# Reading mutations in a minibinder against an anti-sigma factor antagonist

The target was an anti-sigma factor antagonist from Chloroflexota, possibly one domain of the full protein.

Target sequence: MKIQVSELEHGIRLIVLNGKLDSGGVYAVEMDFLHHCAGERRNILVDMSNVSYVSSIGVPMLVNAARIVTGKGAKMALLNPQKNVMDVLEMVGVTGIIPVYFDLTAARRAF

Starting binder sequence: SVFERFAEEGARLRRDGLADPGRKEALLARYKAEYDIKSPEEQAELRALAQVTVMIAEFQREQQ

Predicted complex (target, then binder):
Amino acid sequence: MKIQVSELEHGIRLIVLNGKLDSGGVYAVEMDFLHHCAGERRNILVDMSNVSYVSSIGVPMLVNAARIVTGKGAKMALLNPQKNVMDVLEMVGVTGIIPVYFDLTAARRAF
Amino acid sequence: SVFERFAEEGARLRRDGLADPGRKEALLARYKAEYDIKSPEEQAELRALAQVTVMIAEFQREQQ
């Protein structure tokens, strides 16, 4: 799994994840991912469009990030998860605590 | 599947305000025994689901 980080307008940090979020994927990116969530108070948008698979082992990383971001008074959202990934997120209950958007404009309005 | 059933029981615990570490460990132990789950990978997946059950409950309490 690979990670790219960029800054959008209006203080939104875009984090792009690419690959599989399984035990190996978490090992590869977790420290960098959480570092970018744990810094200054900043709204976080996680682009999941290129995430082909999420196991239950990958879910704690997302929940931890959401706790960090909301603990600083900011917001975190997910963008464009694939169908199979969305099914896992719904099954484990993540969609009840982290908003999911399928359109960048809709996501930006939520911040 | 066993994982879907586990996730549903976790959601029930959260709805009932019962998603705590002790009940998480009890649920995990029951599934390992009843469904003969031997694979280290499957055990790790169940453990992660159990962990997420409690993490989401804690997060929701922090939002109130």

No experimental measurements were used; all structures and effects on binding are computational predictions.

## 1. L28A/Q60E

Binder Leu28, in helix 2, had no lasting contact with the target, while binder Gln60, in helix 3, lay against target Ile97. The mutant was predicted to bind worse than the starting design, which remained the parent sequence.

Glu60 still reached Ile97 and Ala28 stayed off the interface, but binder Ala7 lost its contact with target Met91. A charge beside a hydrophobic side chain may have been costly, though shortening Leu28 could also have loosened the binder's fold.

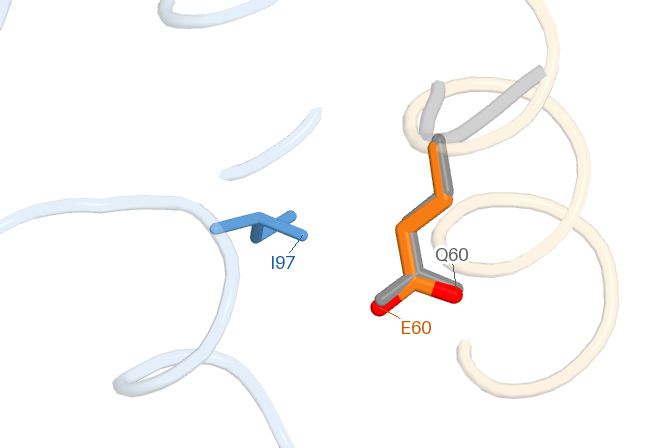
Q60E beside target Ile97, with the old side chain in gray, the new one in orange and target residues in blue. These views use one predicted model apiece and draw its polar contacts as dashes; the text goes by what most predictions agree on, which may be fewer bonds.

## 2. A44K/F59Y

In binder helix 3, Ala44 only grazed target Ile57, whereas Phe59 rested on target Ala66, Arg67, Thr70 and Ile97. Predicted binding was essentially unchanged, and neither mutation was kept.

Lys44 made fuller contact with Ile57. Tyr59 preserved the ring's contacts and added a hydrogen bond to Thr70. The site apparently had room for a hydroxyl, but a new hydrogen bond need not be a gain, since both partners must give up bonds to water.

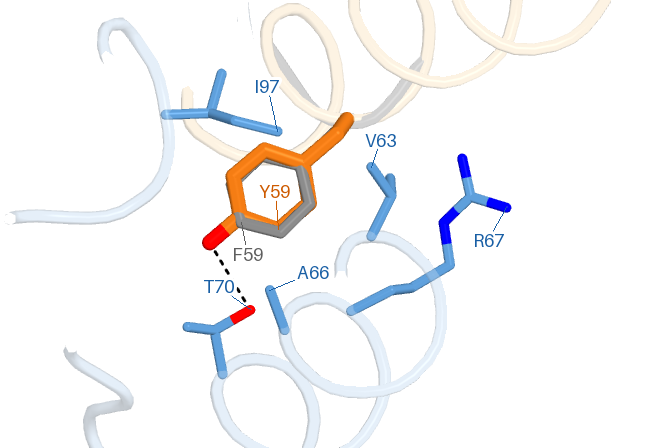
F59Y with target Val63, Ala66, Arg67, Thr70 and Ile97.

## 3. Q51E/Q60E

Two glutamines of binder helix 3 became glutamates. Gln51 had touched target Pro60, and Gln60 had touched target Ile97. The predicted effect was negative, so the parent sequence stood.

Glu51 no longer held on to Pro60, while Glu60 stayed against Ile97. Glutamate is close to glutamine in shape but harder to strip of water, which probably suited neither nonpolar partner. Both mutants carrying Q60E fared worse, although it was never tested alone.

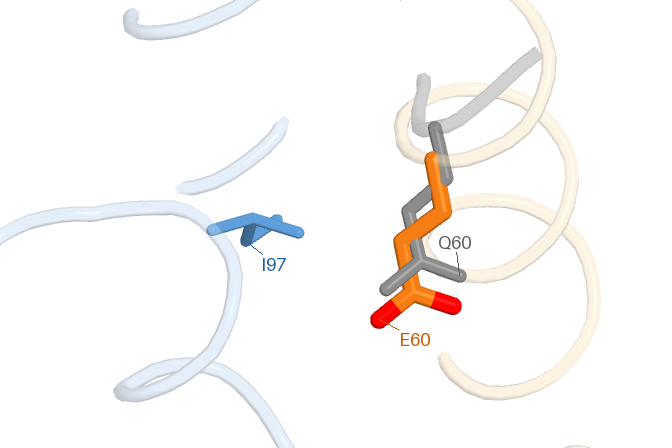
Q60E next to target Ile97.

## 4. M55N

Binder Met55, midway along helix 3, spanned target Pro60, Val63 and Asn64. Replacing it with asparagine was expected to hurt binding, and methionine was retained.

Asn55 lost Pro60 and only skimmed target Val63, Asn64 and Arg67. As a single mutation, this gave direct evidence about the position. A long, flexible, nonpolar side chain can mould itself over proline and valine, and a short polar amide probably left that surface poorly covered.

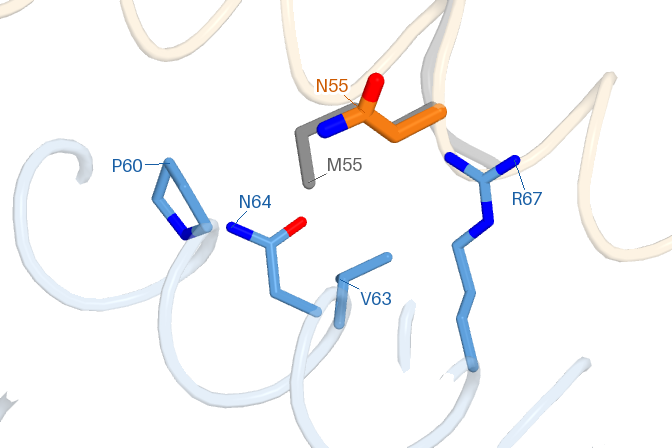
M55N with target Pro60, Val63, Asn64 and Arg67.

## 5. R14I/A44G

Both binder residues sat at the fringe of the interface: Arg14 in helix 1 brushed target Val92 and Gly93, and Ala44 brushed target Ile57. This mutant was predicted to bind worse and was dropped.

Ile14 made no stable contact with the target, and Gly44 remained marginally near Ile57. Such small changes in contact explained little. Glycine tends to destabilize helices and may have weakened helix 3, but its effect was not separated from that of Ile14.

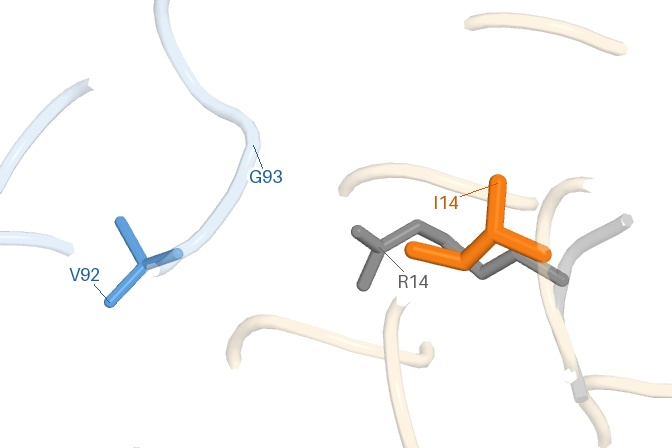
R14I near target Val92 and Gly93.

## 6. A48N/L49F

These neighbors in binder helix 3 both touched target Ser56, with Ala48 also meeting target Ile57 and Leu49 meeting target Val92. Together the mutations had a negative predicted effect, and the parent sequence was unchanged.

Asn48 kept only Ser56, and Phe49 kept only Val92. Binder Glu45 lost its backbone hydrogen bond to Ser56 and its contact with Ile57, and binder Ala7 left target Met91. Binder Phe3 instead reached target Ser55, Val88 and Val92. The two bulkier side chains may have shifted a closely fitting part of the interface.

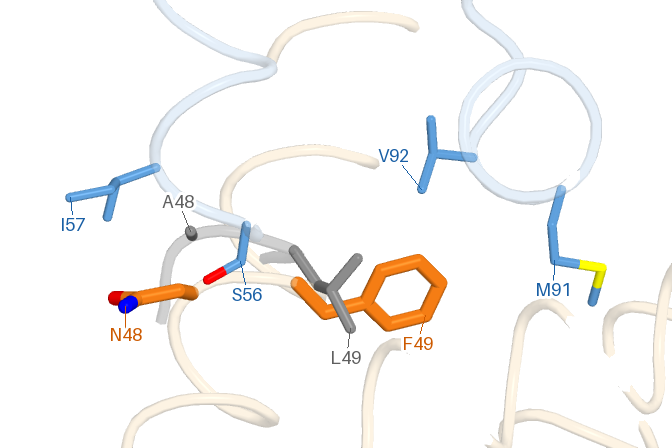
A48N/L49F with target Ser56, Ile57, Met91 and Val92.

## 7. L49N/E62D

Binder Leu49 lay between target Ser56 and Val92, and binder Glu62, near the end of helix 3, formed a salt bridge with target Arg67. The mutant was predicted to bind far worse and was discarded.

The model could not place this binder on the target with confidence, so no new contacts could be read. Asparagine might have removed useful hydrophobic packing, and the shorter aspartate might have struggled to reach Arg67. Either or both could have been responsible.

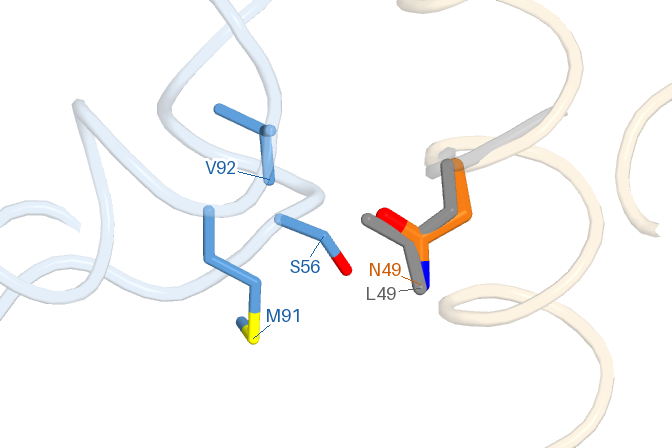
L49N with target Ser56, Met91 and Val92.

## 8. R23T/Q60L

Binder Arg23, in helix 2, had no regular partner on the target, and binder Gln60 lay against target Ile97. The pair was expected to help binding, and this mutant became the parent sequence.

Thr23 remained off the interface, while Leu60 took over the contact with Ile97. Leucine against isoleucine buries nonpolar surface without taking a polar group out of water. That reading also fitted the poorer mutants carrying Glu60, although a contribution from Thr23 could not be excluded.

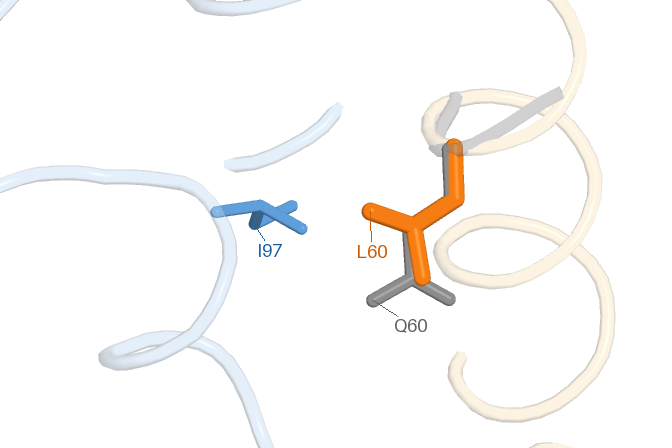
Q60L beside target Ile97.

## 9. I37T

Ile37, in binder helix 2, made no sustained contact with the target. With threonine in its place, the binder was predicted to bind about as well as the R23T/Q60L parent sequence, which was retained.

Thr37 did not engage the target either. Threonine keeps the branching of isoleucine in a smaller, more polar side chain, a change this position seemed to tolerate.

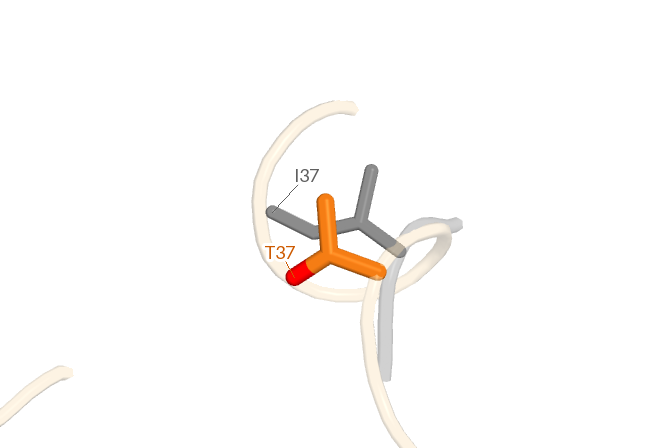
I37T, with no target residue close enough to be drawn.

## 10. M55A/F59A

In the parent sequence, binder Met55 covered target Pro60 and Val63. One turn along the helix, binder Phe59 covered target Ala66, Arg67, Thr70 and Ile97. The predicted effect of cutting both to alanine was strongly negative, and the mutant was set aside.

Ala55 had only glancing contact with Val63 and Arg67, while Ala59 kept Arg67 and Ile97 but lost Ala66 and Thr70. Binder Ile56 now touched Val63, and binder Glu58 lay against Arg67. These additions apparently could not replace the surface buried by two large hydrophobic side chains.

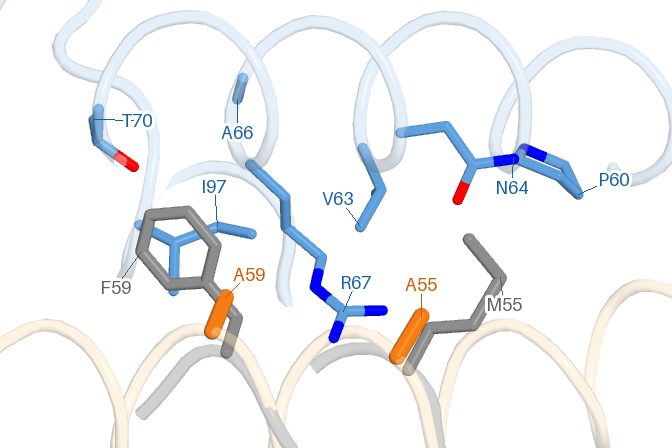
M55A/F59A with target Pro60, Val63, Asn64, Ala66, Arg67, Thr70 and Ile97.

## 11. E45R/E58I

Binder Glu45 made a backbone hydrogen bond to target Ser56 and leaned on target Ile57, while binder Glu58 formed a salt bridge with target Arg67. The mutations were expected neither to help nor to hurt appreciably, and were not carried forward.

Arg45 preserved both interactions despite the reversed charge, as was plausible for contacts made through backbone and aliphatic atoms. Ile58 lost the salt bridge and scarcely reached Arg67. That bridge therefore looked dispensable, perhaps because binder Glu62 offered Arg67 another partner, though the mutations could have offset each other.

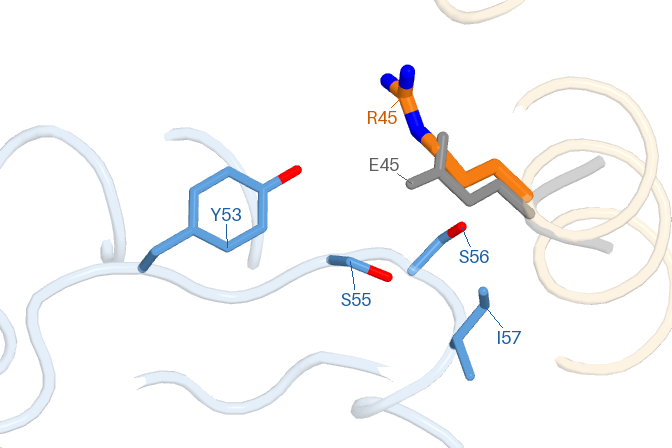
E45R with target Tyr53, Ser55, Ser56 and Ile57.

## 12. K24L

Binder Lys24, in helix 2, had no persistent contact with the target. The leucine mutant was predicted to bind better, so K24L joined R23T/Q60L in the parent sequence.

Leu24 also stayed away from the target, yet binder Gln51 gained contact with target Pro60 and binder Val52 with target Val92. The benefit was presumably indirect. Leucine favors helices and may have steadied the fold that presented helix 3, but the contacts did not establish a mechanism.

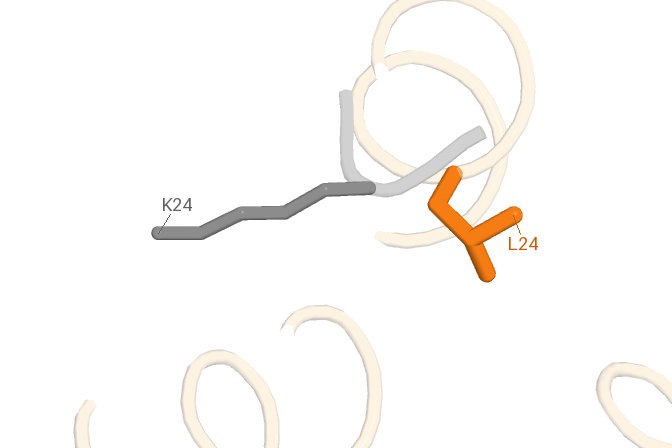
K24L, with no target residue near enough to be drawn.

## 13. V2I

Val2, at the start of binder helix 1, did not stably touch the target. The predicted effect of isoleucine there was neutral, and the parent sequence kept valine.

Ile2 found no partner on the target either. One extra carbon outside the interface was a conservative change, consistent with so little response.

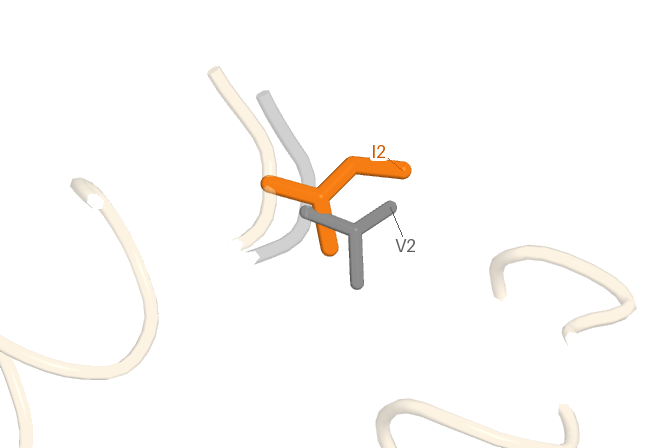
V2I, with no target residue within drawing range.

## 14. R14T

Binder Arg14 was in light contact with target Val92 and Gly93. The threonine mutant was predicted to bind much like the parent sequence and was not adopted.

Thr14 fell out of contact. Binder Phe3 picked up target Ser56 and Met91, while binder Leu49 lost Ser56 and binder Val52 lost Val92. Arginine thus seemed unnecessary here, suggesting that the result for R14I/A44G came from isoleucine or glycine in particular and not simply from the loss of Arg14.

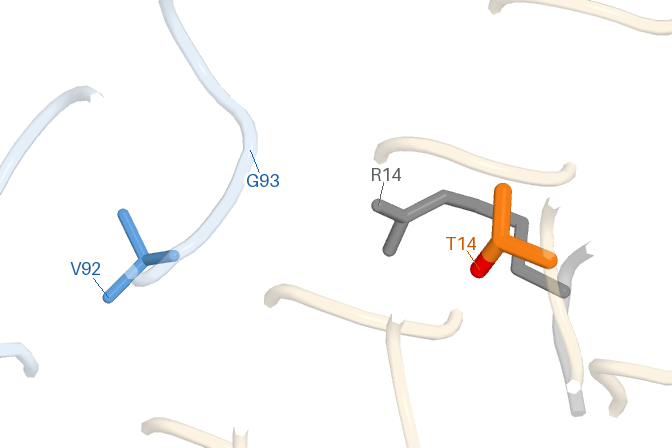
R14T near target Val92 and Gly93.

## 15. A7K/E45Y

Binder Ala7, in helix 1, sat against target Met91, and binder Glu45 made its backbone hydrogen bond to target Ser56. These mutations were expected to hurt binding severely, and both were left behind.

Lys7 still touched Met91, and Tyr45 kept the hydrogen bond while also lying against Ser56. The contacts thus did not account for the loss. A long, charged lysine may have fitted badly where alanine had met methionine, or the tyrosine ring may have been awkward at a site that had accepted flexible arginine.

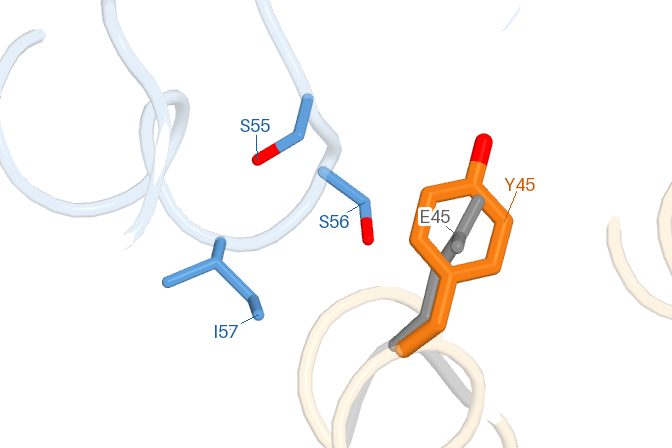
E45Y with target Ser55, Ser56 and Ile57.

## 16. V52I

Binder Val52, in the middle of the binding face of helix 3, touched target Val59, Pro60 and Val92. Isoleucine left predicted binding about where it was, so valine stayed.

Ile52 kept those hydrophobic partners and also reached target Ser56, but binder Glu45 lost its backbone hydrogen bond to that serine. The site seemed to accept a slightly larger branched residue, with the added packing perhaps balanced by the lost bond.

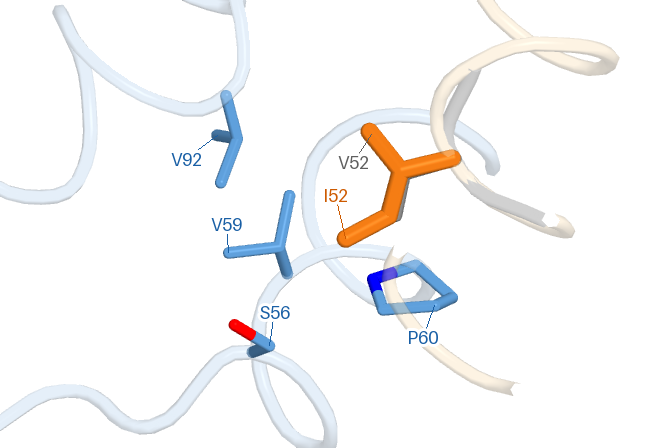
V52I with target Ser56, Val59, Pro60 and Val92.

## 17. V2I/I37T

This mutant combined two earlier mutations at binder Val2 and Ile37, neither of which had a lasting target contact. The predicted effect was positive, and both entered the parent sequence alongside R23T/K24L/Q60L.

Ile2 and Thr37 remained off the interface. Binder Phe3, however, settled against target Ser56, Met91 and Val92, while binder Leu49 lost Ser56 and binder Val52 lost Val92. Helix 1 may have been seated better, but R14T had produced a similar exchange without benefit, so the contacts were an incomplete explanation. Each mutation had been neutral alone, although I37T had been tested before Leu24 was present.

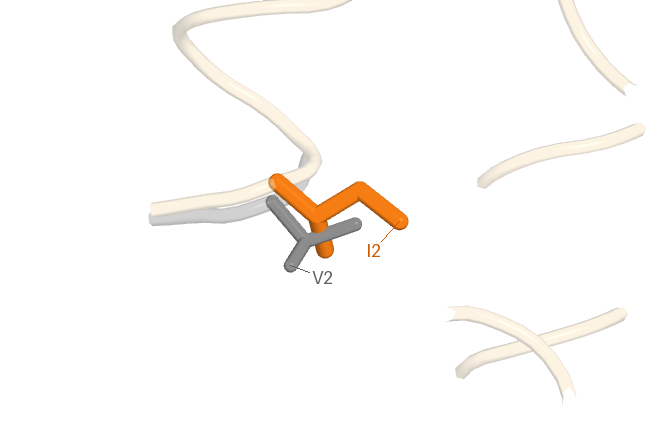
V2I, with no target residue close enough to appear.

## 18. L49Q

Binder Leu49 now rested only on target Val92. Changing it to glutamine had no appreciable predicted effect, and leucine was kept.

Gln49 lightly touched target Ser56, Met91 and Val92. Binder Val52 regained Val92, while binder Phe3 lost Ser56 and Val92 and binder Glu4 lost Met91. Position 49 evidently could accept a polar residue in this background, perhaps because Val52 covered for it. The large loss with L49N/E62D therefore could not be assigned to polarity at 49 alone.

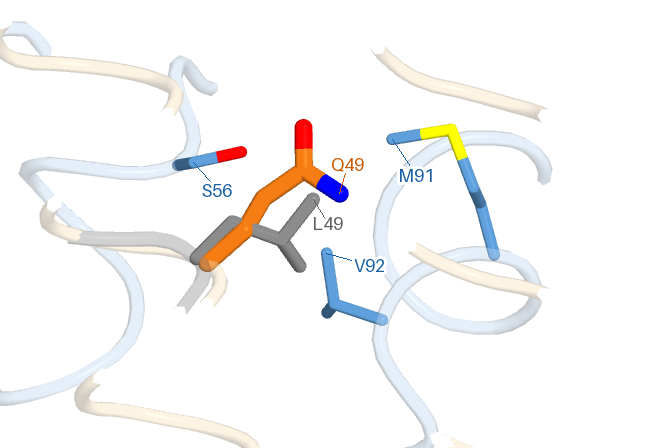
L49Q with target Ser56, Met91 and Val92.

## 19. F59T

The ring of binder Phe59 lay across target Ala66, Arg67, Thr70 and Ile97. With threonine there, the mutant was predicted to bind much worse, and phenylalanine was retained.

Thr59 touched Arg67 and Ile97 and formed a hydrogen bond to Arg67, but lost Ala66 and Thr70. Elsewhere, binder Arg14 gained a hydrogen bond to the backbone of target Val92, binder Val52 replaced binder Phe3 against that valine, and binder Ile56 reached target Val94. None of this made up the difference. Together with the tolerated tyrosine and the poor double-alanine mutant, the result suggested that this site needed a broad aromatic surface.

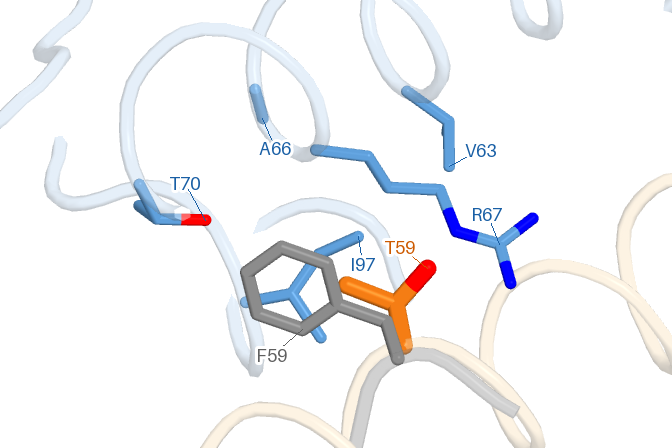
F59T with target Val63, Ala66, Arg67, Thr70 and Ile97.

## The resulting design

The best design overall was mutant 17, carrying V2I/R23T/K24L/I37T/Q60L. It was predicted to bind far better than the starting design, with a confidently modelled interface, although Leu60 was the only mutated residue that touched the target.

Final binder sequence: SIFERFAEEGARLRRDGLADPGTLEALLARYKAEYDTKSPEEQAELRALAQVTVMIAEFLREQQ

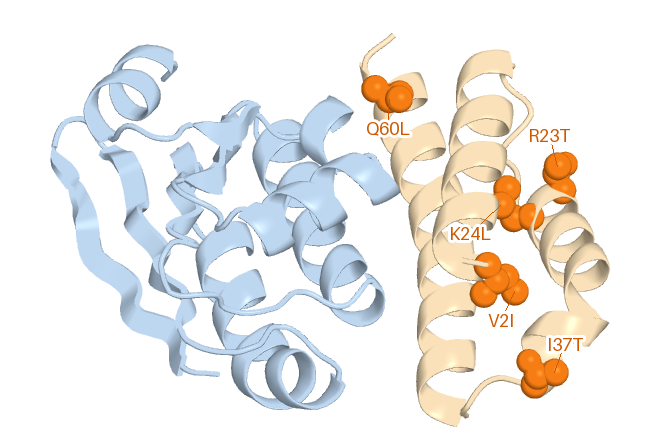
The whole final complex, with the target in pale blue, the binder in pale orange and side chains that differ from the start as orange spheres.

## What this target wants from a binder

The predictions favored a largely hydrophobic face on binder helix 3. The clearest preferences were an aromatic ring at binder position 59, over target Ala66, Arg67, Thr70 and Ile97, and a long nonpolar side chain at 55, over target Pro60 and Val63. Valine or isoleucine suited binder position 52, against target Val59 and Pro60. Leucine appeared preferable at binder position 60, where it joined the untested Ile56 against target Ile97.

Around this center, binder Phe3, Glu4 and Ala7 met target Met91, Ala48 fitted against target Ser56 and Ile57, and Gln51 touched target Pro60. Binder Glu58 and Glu62 paired with target Arg67, though Glu58 seemed replaceable. Binder position 45 accepted glutamate or arginine, and 49 accepted leucine or glutamine.

Above all, the predictions argued against small or short polar residues at binder positions 55 and 59. With less certainty, because the mutations came in pairs, they also disfavored glutamate at 51 and 60, glycine at 44, added bulk at 7, 45, 48 and 49, and L49N combined with E62D. Hydrophobic coverage seemed to count for more than extra hydrogen bonds, and changes away from the interface could still improve predicted binding.